# Nanobody mutants against an arsenate reductase family protein

The target is an arsenate reductase family protein from Bacilli.

Target sequence: MGLTFYHYPKCGTCRKAKNWLDNNEVSYEEINLVENPPEKEQLREMYRESGLPIRRFFNTSGKKYRELGLKDKIGESSEEELLELLASDGMLIKRPLATDGENITLGFKEKTYEEAWK

Starting nanobody, numbered sequentially along the chain: EVQLVESGGGVVQPGRSLRLSCAASGFAFSFYWMHWVRQAPGKGLEWIGNIFDKKYIDYNPSLKSLVTISRDDSTNTLYLQMNSLRAEDTAIYYCARSDDDDGGDLGYLDYWGKGTLVTVSS

Co-folded model of the target and the binder:
Amino acid sequence: MGLTFYHYPKCGTCRKAKNWLDNNEVSYEEINLVENPPEKEQLREMYRESGLPIRRFFNTSGKKYRELGLKDKIGESSEEELLELLASDGMLIKRPLATDGENITLGFKEKTYEEAWK
Amino acid sequence: EVQLVESGGGVVQPGRSLRLSCAASGFAFSFYWMHWVRQAPGKGLEWIGNIFDKKYIDYNPSLKSLVTISRDDSTNTLYLQMNSLRAEDTAIYYCARSDDDDGGDLGYLDYWGKGTLVTVSS
């Protein structure tokens, strides 16, 4: 029962995921991703546990991502630099981000949530 | 399959009010930010405002006193109420969608309607 749900209240995808969790009676701790982003070391641990490319952790449709030109820079950046970027601004982090310390999900798809959290 | 269809445009006299509608289909309407944007003849796009729900509504500060945005999730319809219309409000009015609040960055609006023309003329 240790699900942590990092979200942004003004995000429609986050609202979809929260509704799914509530409707399926899954308990979770809710953290505002912008006000209380994960620390760099927490992000590193989630990234390594996920087995996903680090670029999956970026909010690629976001304004901050575009303003920083990250589409062109990710391939040239080290993992350390990218983790520092993710830790520097919660608006850069793909949301919602949910984890129980072993499994990690990024974004929301109903089938993925069913397999991971139910 | 995502479709946004604006209606309610036409010719109106200065000082009058007009309500525009945007009928949405092909997506879960209540989970998306909806926006109004306009383009006056020979001008660029001007963001009017957006709405997620009754709690989250935001407006272009220069237009805030003249417009009201609302939505009805039971009918998948977005509304723009415009009051005290002026000749400078003549424009094509578009509704558009985003899944996040990016503060009026038009590049994040992923689907747009075809627009409805409003002409404010004596």
């Amino acid at each position: 029962m240790g699900l942590t749900f990092y979200h942004y209240p003004k995000c429609g995808t986050c609202r979809k995921a929260k509704n799914w969790l509530d409707n399926n009676e899954v308990s979770y701790e809710e953290i505002n991703l912008v006000e209380n982003p994960p620390e760099k070391e927490q992000l590193r641990e989630m990234y390594r546990e996920s087995g996903l490319p680090i670029r999956r952790f970026f909010n690629t449709s976001g304004k901050k991502y575009r303003e920083l030109g990250l589409k062109d820079k990710i391939g040239e950046s080290s993992e350390e630099e990218l983790l520092e970027l993710l830790a520097s601004d919660g608006m850069l982090i793909k949301r919602p981000l949910a984890t129980d310390g072993e499994n990690i999900t990024l974004g929301f798809k109903e089938k993925t949530y069913e397999e991971a959290w139910k | 399959e995502v479709q946004l269809v604006e209606s309610g445009g036409g010719v109106v006299q200065p000082g009058r009010s007009l309500r525009l509608s945007c009928a949405a289909s092909g997506f879960a309407f209540s989970f998306y930010w909806m926006h109004w944007v306009r383009q006056a003849p020979g001008k660029g796009l001007e963001w009017i405002g957006n709405i997620f729900d009754k709690k989250y509504i935001d407006y272009n500060p220069s237009l805030k006193s003249l417009v009201t945005i609302s939505r009805d999730d039971s009918t998948n319809t977005l509304y723009l109420q415009m009051n005290s219309l002026r000749a400078e409000d003549t424009a094509i009015y578009y509704c558009a969608r985003s899944d996040d609040d990016d503060g009026g960055d038009l590049g994040y609006l992923d689907y747009w309607g075809k627009g409805t023309l409003v002409t404010v003329s004596s």

Every structure and binding outcome here is a computed prediction, and none comes from an assay.

## The three CDR loops

What does D101L do in the binder's CDR3? The starting nanobody, our working design, has no reliable placement on the target, so the partners of Asp101 are unknown. The mutation is predicted to be damaging. The leucine mutant cannot be placed either, and no contact explains the loss.

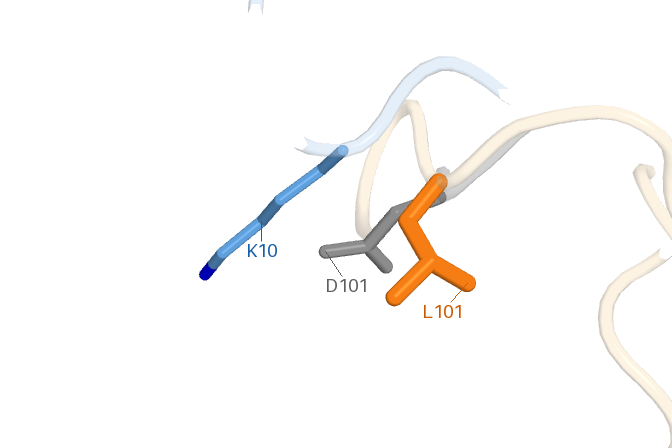
D101L near target Lys10, with the old side chain gray, the new one orange and the target residue blue. Throughout, dashed lines are the polar contacts of just the one model drawn; some don't hold up in repeat predictions, and the text doesn't count them.

Does Y32F, which removes the hydroxyl from Tyr32 in CDR1, make a difference? It is predicted to be tolerated, with no clear change. Neither ring has dependable contacts to compare, and tyrosine stays.

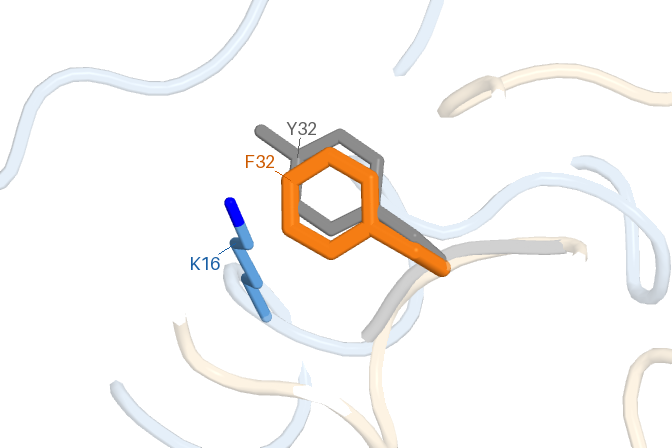
Y32F beside target Lys16.

What if D53G strips the acidic side chain from Asp53 in CDR2? The predicted effect is damaging. Lost charge or a floppier loop could be responsible, but both poses are too uncertain to say.

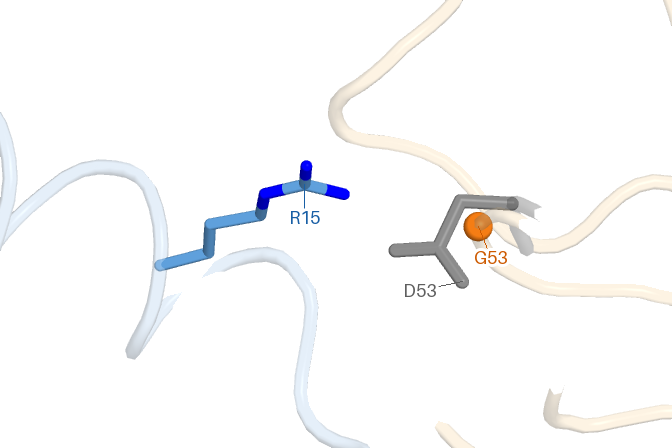
D53G beside target Arg15.

Next door, how does F52Y fare, adding a hydroxyl to the binder's Phe52? This mutation is predicted to be damaging. A polar tip may be unwelcome here, though no trustworthy pose supports the idea.

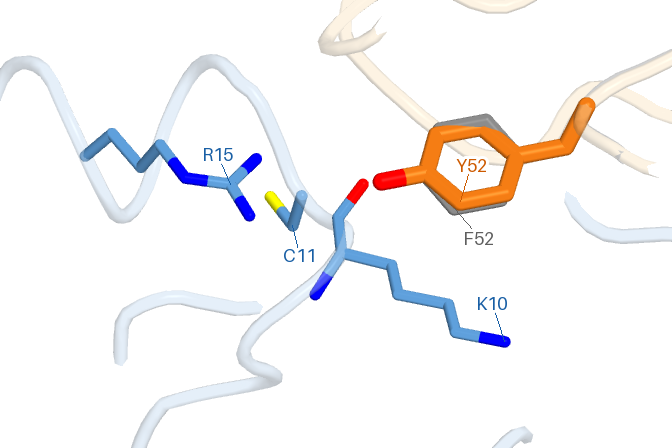
F52Y near target Lys10, Cys11 and Arg15, with the old binder laid onto the new pose.

What happens when W33Y gives Trp33 in CDR1 a smaller ring? The swap is predicted to be damaging. Tryptophan's broader surface may matter, but the contacts remain unresolved.

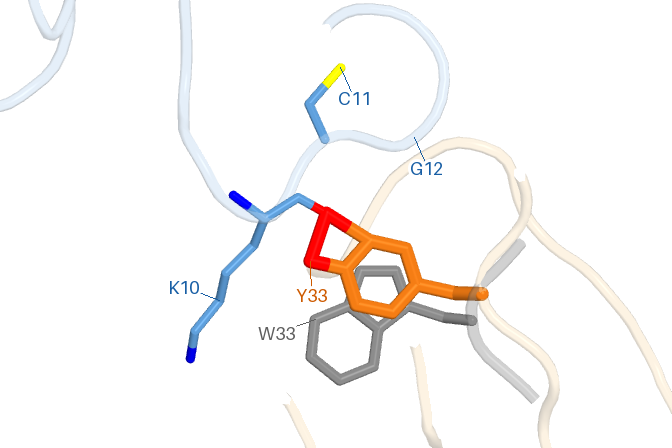
W33Y with target Lys10, Cys11 and Gly12.

How does the binder respond to G107E, which puts an acid in place of Gly107 in CDR3? Glutamate is predicted to be tolerated, making little difference. The pose is still unsettled, and glycine is kept.

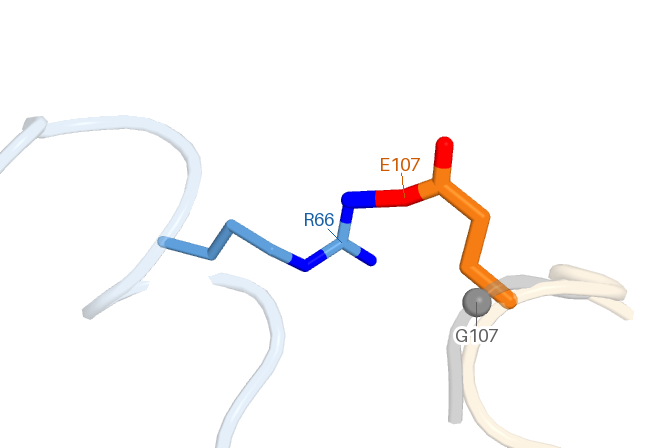
G107E beside target Arg66.

What comes of F52T/D53W, which replaces Phe52 and Asp53 and moves the aromatic bulk one step along CDR2? Together the mutations are predicted to be damaging. Their effects cannot be separated, and no reliable contacts point to a cause.

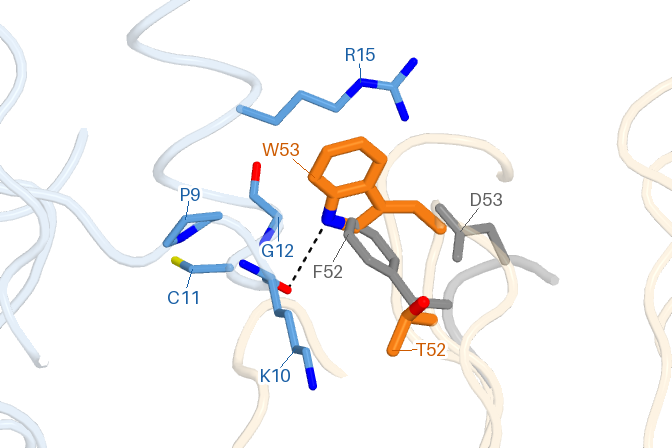
F52T/D53W near target Pro9 to Gly12 and Arg15, with the old binder laid onto the new pose.

Does it matter if Y56L trades the ring of Tyr56 in CDR2 for a branched chain? The trade is predicted to be damaging. The position may prefer an aromatic residue, a tentative inference without a firm pose.

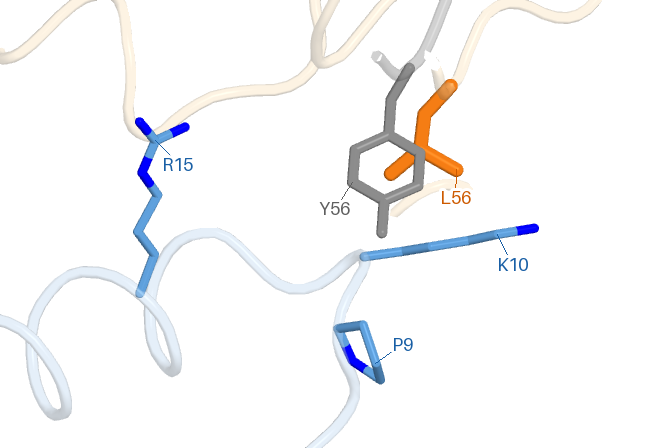
Y56L with target Pro9, Lys10 and Arg15.

## The aspartate run in CDR3

With the working design still the starting sequence, what does D101I do at the binder's Asp101? Isoleucine is predicted to be tolerated, bringing no clear change, and is not adopted. The uncertain structures do not explain why it differs from leucine.

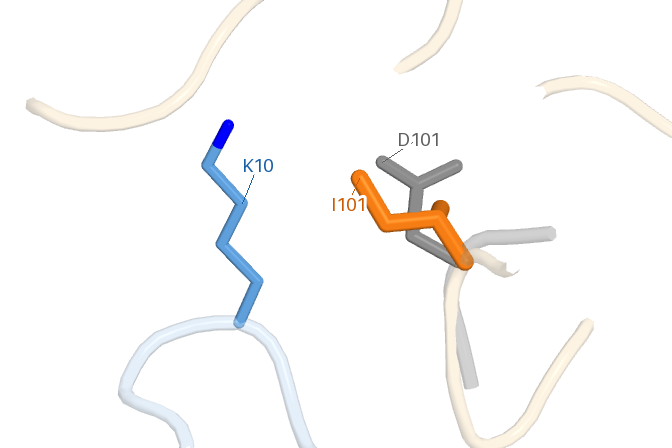
D101I beside target Lys10.

And D102Y, which replaces the binder's Asp102, whose partners are likewise unknown? This mutation is predicted to be advantageous, and the mutant becomes the working design. The nanobody now has a credible pose, with Tyr102 grazing target Ser61. So light a contact hardly explains the gain, and the mutation may also alter how the acidic loop settles.

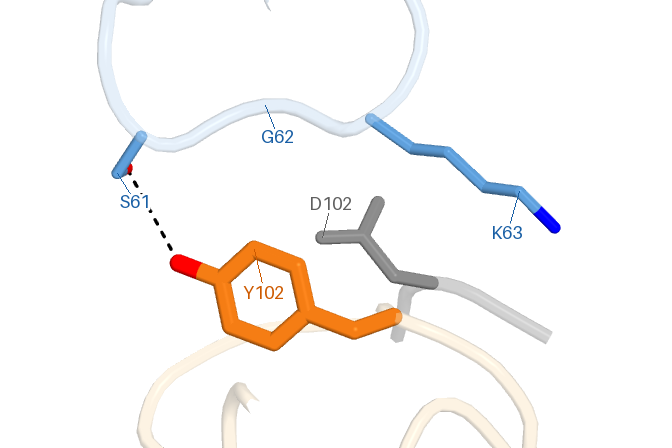
D102Y with target Ser61, Gly62 and Lys63.

## Position 52 in CDR2

The binder's Phe52 rests against target Lys10, Gly12 and Arg15, so what follows from F52M? Methionine is predicted to be tolerated, leaving the design about level. It keeps only the Arg15 contact, which suggests that a flexible nonpolar chain covers enough of this surface. Phe52 stays.

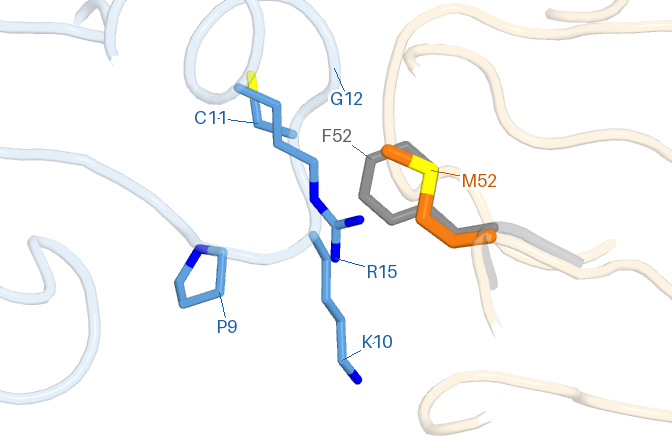
F52M with target Pro9 to Gly12 and Arg15.

How about F52K, which puts lysine in place of that same ring? It is predicted to be severely damaging, and the nanobody can no longer be placed reliably. Lysine resembles methionine in length and flexibility, so the likely trouble is its positive charge beside target Lys10 and Arg15.

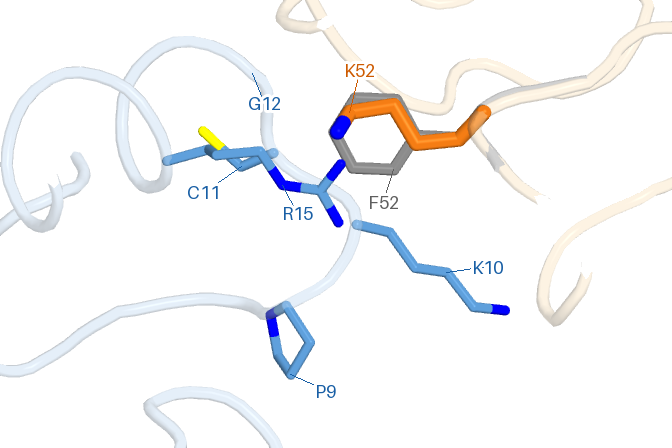
F52K laid onto the earlier design's pose, near target Pro9 to Gly12 and Arg15.

What if F52W/D100V enlarges that ring and also replaces Asp100 in CDR3, which lies against target Cys11 and forms a salt bridge with target Arg95? The pair is predicted to be highly damaging, and the pose becomes uncertain. Crowding by tryptophan, loss of the salt bridge, or both could be the cause.

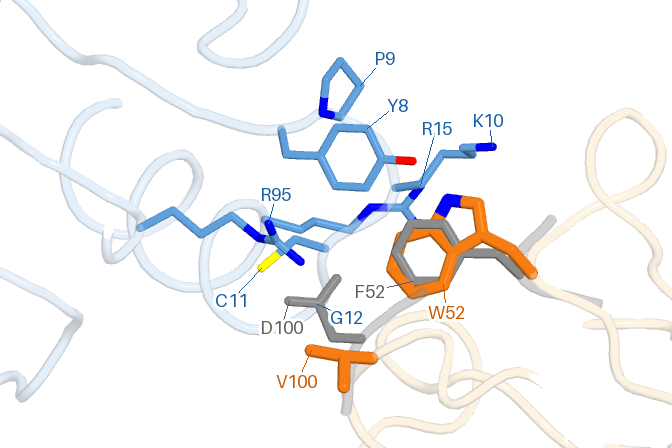
F52W/D100V with target Tyr8 to Gly12, Arg15 and Arg95.

## Around the target's Lys10

The binder's Asp101 hydrogen-bonds to target Tyr8 and both packs against and forms a salt bridge with target Lys10. What does D101Y do? It is predicted to be strongly advantageous, and it joins Tyr102 in the working design. Tyr101 gives up both polar contacts and keeps the packing on Lys10. A flat ring may suit the lysine's long hydrocarbon stem. Leucine and isoleucine bring no such gain, although they are tested in a binder lacking Tyr102.

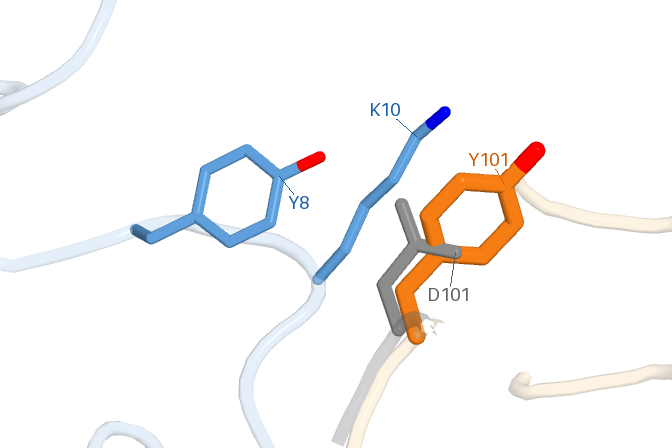
D101Y with target Tyr8 and Lys10.

In this working design, the binder's Phe52 still meets target Lys10, Gly12 and Arg15. How does F52M fare now? Again it is predicted to be tolerated, with essentially no change. Methionine touches only Arg15, so moderate nonpolar bulk seems sufficient, and Phe52 is retained.

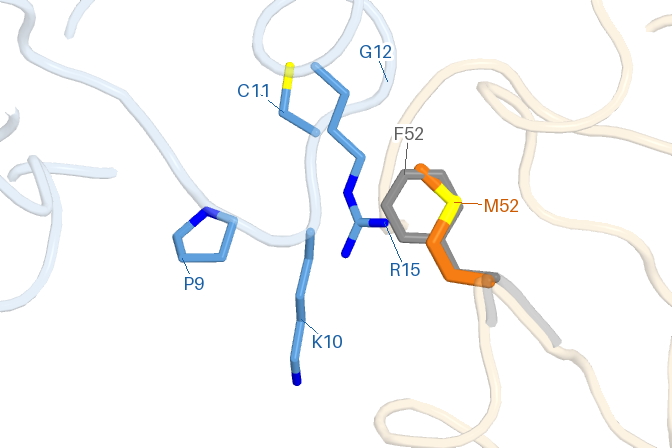
F52M in the Tyr101 binder, with target Pro9 to Gly12 and Arg15.

What happens if Y101E exchanges the binder's Tyr101, which leans on target Lys10, for a long acidic side chain? The exchange is predicted to be very damaging. Glu101 hydrogen-bonds to target Tyr8 and still touches Lys10, but apparently neither makes up for the ring. An opposite charge is not always the best partner for a lysine.

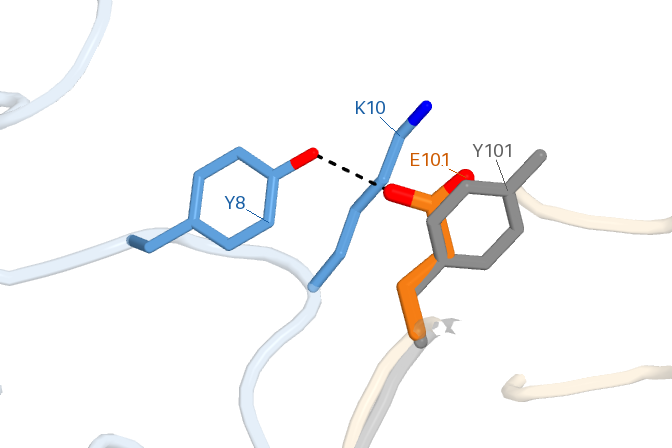
Y101E with target Tyr8 and Lys10.

The binder's Tyr56 sits against target Lys10, while its Tyr102 just brushes target Ser61. What is the effect of Y56R/Y102D? The combination is predicted to be severely damaging, leaving no dependable pose. It undoes the earlier gain at position 102 and may place a repelling charge near Lys10, but the share of each is unknown.

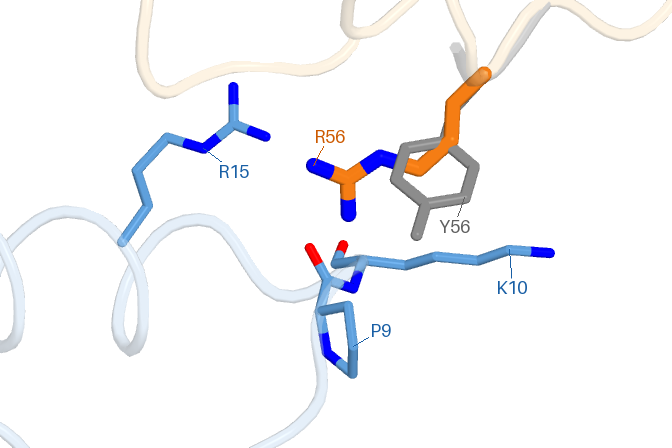
Y56R laid onto the earlier design's pose, near target Pro9, Lys10 and Arg15.

## CDR1 and CDR3 along the target's loop and helix

Ser30 in CDR1 makes only glancing contact with target Arg15, and Tyr101 in CDR3 rests on target Lys10. How does S30Q/Y101W turn out? The pair is predicted to be advantageous, and both mutations enter the working design. Gln30 has no lasting target contact, while Trp101 packs against Lys10 and gains a hydrogen bond between their backbones. The larger ring may seat the loop better, but neither mutation is tested alone, so the credit belongs to the pair.

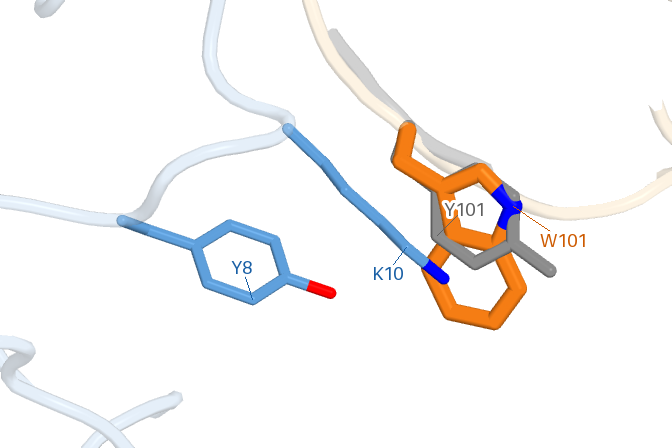
Y101W with target Tyr8 and Lys10.

Phe31 in CDR1 lies across Arg15, Lys16 and Asn19 on a target helix. What does F31Q do among these polar neighbours? Glutamine is predicted to be highly damaging, and the mutant has no settled pose. The ring probably covers the nonpolar parts of those side chains in a way glutamine cannot, and Phe31 stays.

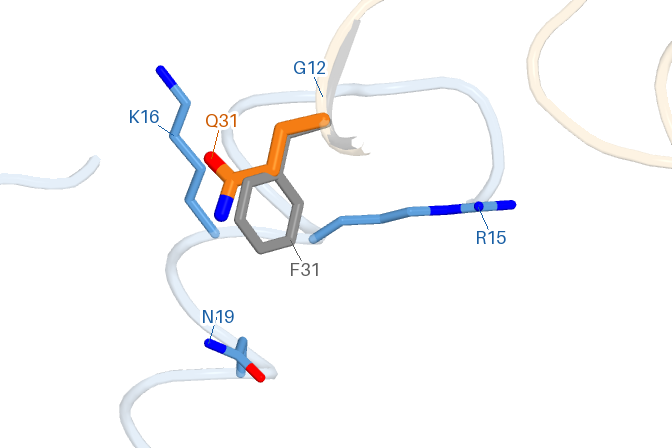
F31Q laid onto the earlier design's pose, near target Gly12, Arg15, Lys16 and Asn19.

## The whole interface

The best design of the series carries S30Q/D101W/D102Y. It ranks far above the start in predicted binding, and its interface is modelled with moderate confidence.

Its sequence: EVQLVESGGGVVQPGRSLRLSCAASGFAFQFYWMHWVRQAPGKGLEWIGNIFDKKYIDYNPSLKSLVTISRDDSTNTLYLQMNSLRAEDTAIYYCARSDDWYGGDLGYLDYWGKGTLVTVSS

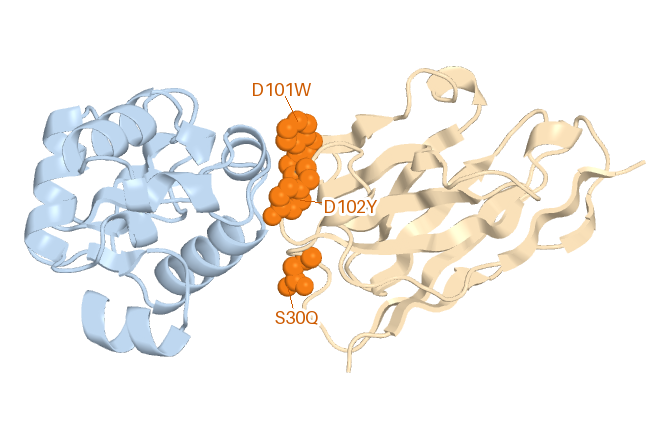
The final complex, with the target pale blue, the binder pale orange and the side chains that differ from the start as orange spheres.

The predictions favor a binder that surrounds the target's Lys10 loop with aromatic side chains. The binder's Trp33, Phe52, Tyr56 and Trp101 all pack against that lysine, and Trp33 and Trp101 also hydrogen-bond to its backbone. Position 101 does best with a large ring, while position 52 accepts either phenylalanine or methionine.

On the adjoining target helix, the binder's Phe31 covers Arg15, Lys16 and Asn19. Its Tyr32 hydrogen-bonds to target Lys16, although the hydroxyl appears dispensable in the starting design. At a second patch, the binder's Tyr102, Asp105 and Tyr108 gather around target Lys63, with Tyr108 also reaching target Arg66.

The models also favor keeping acids at binder positions 53 and 100, which form salt bridges with target Arg15 and Arg95 respectively, though Asp100 is never changed alone. They argue against an acid at binder position 101, a positive charge or added hydroxyl at 52, and shrinking or removing the rings at 31, 33 and 56. Although this site is rich in positive charge, the predictions favor broad aromatic packing supported by a few well-placed acids.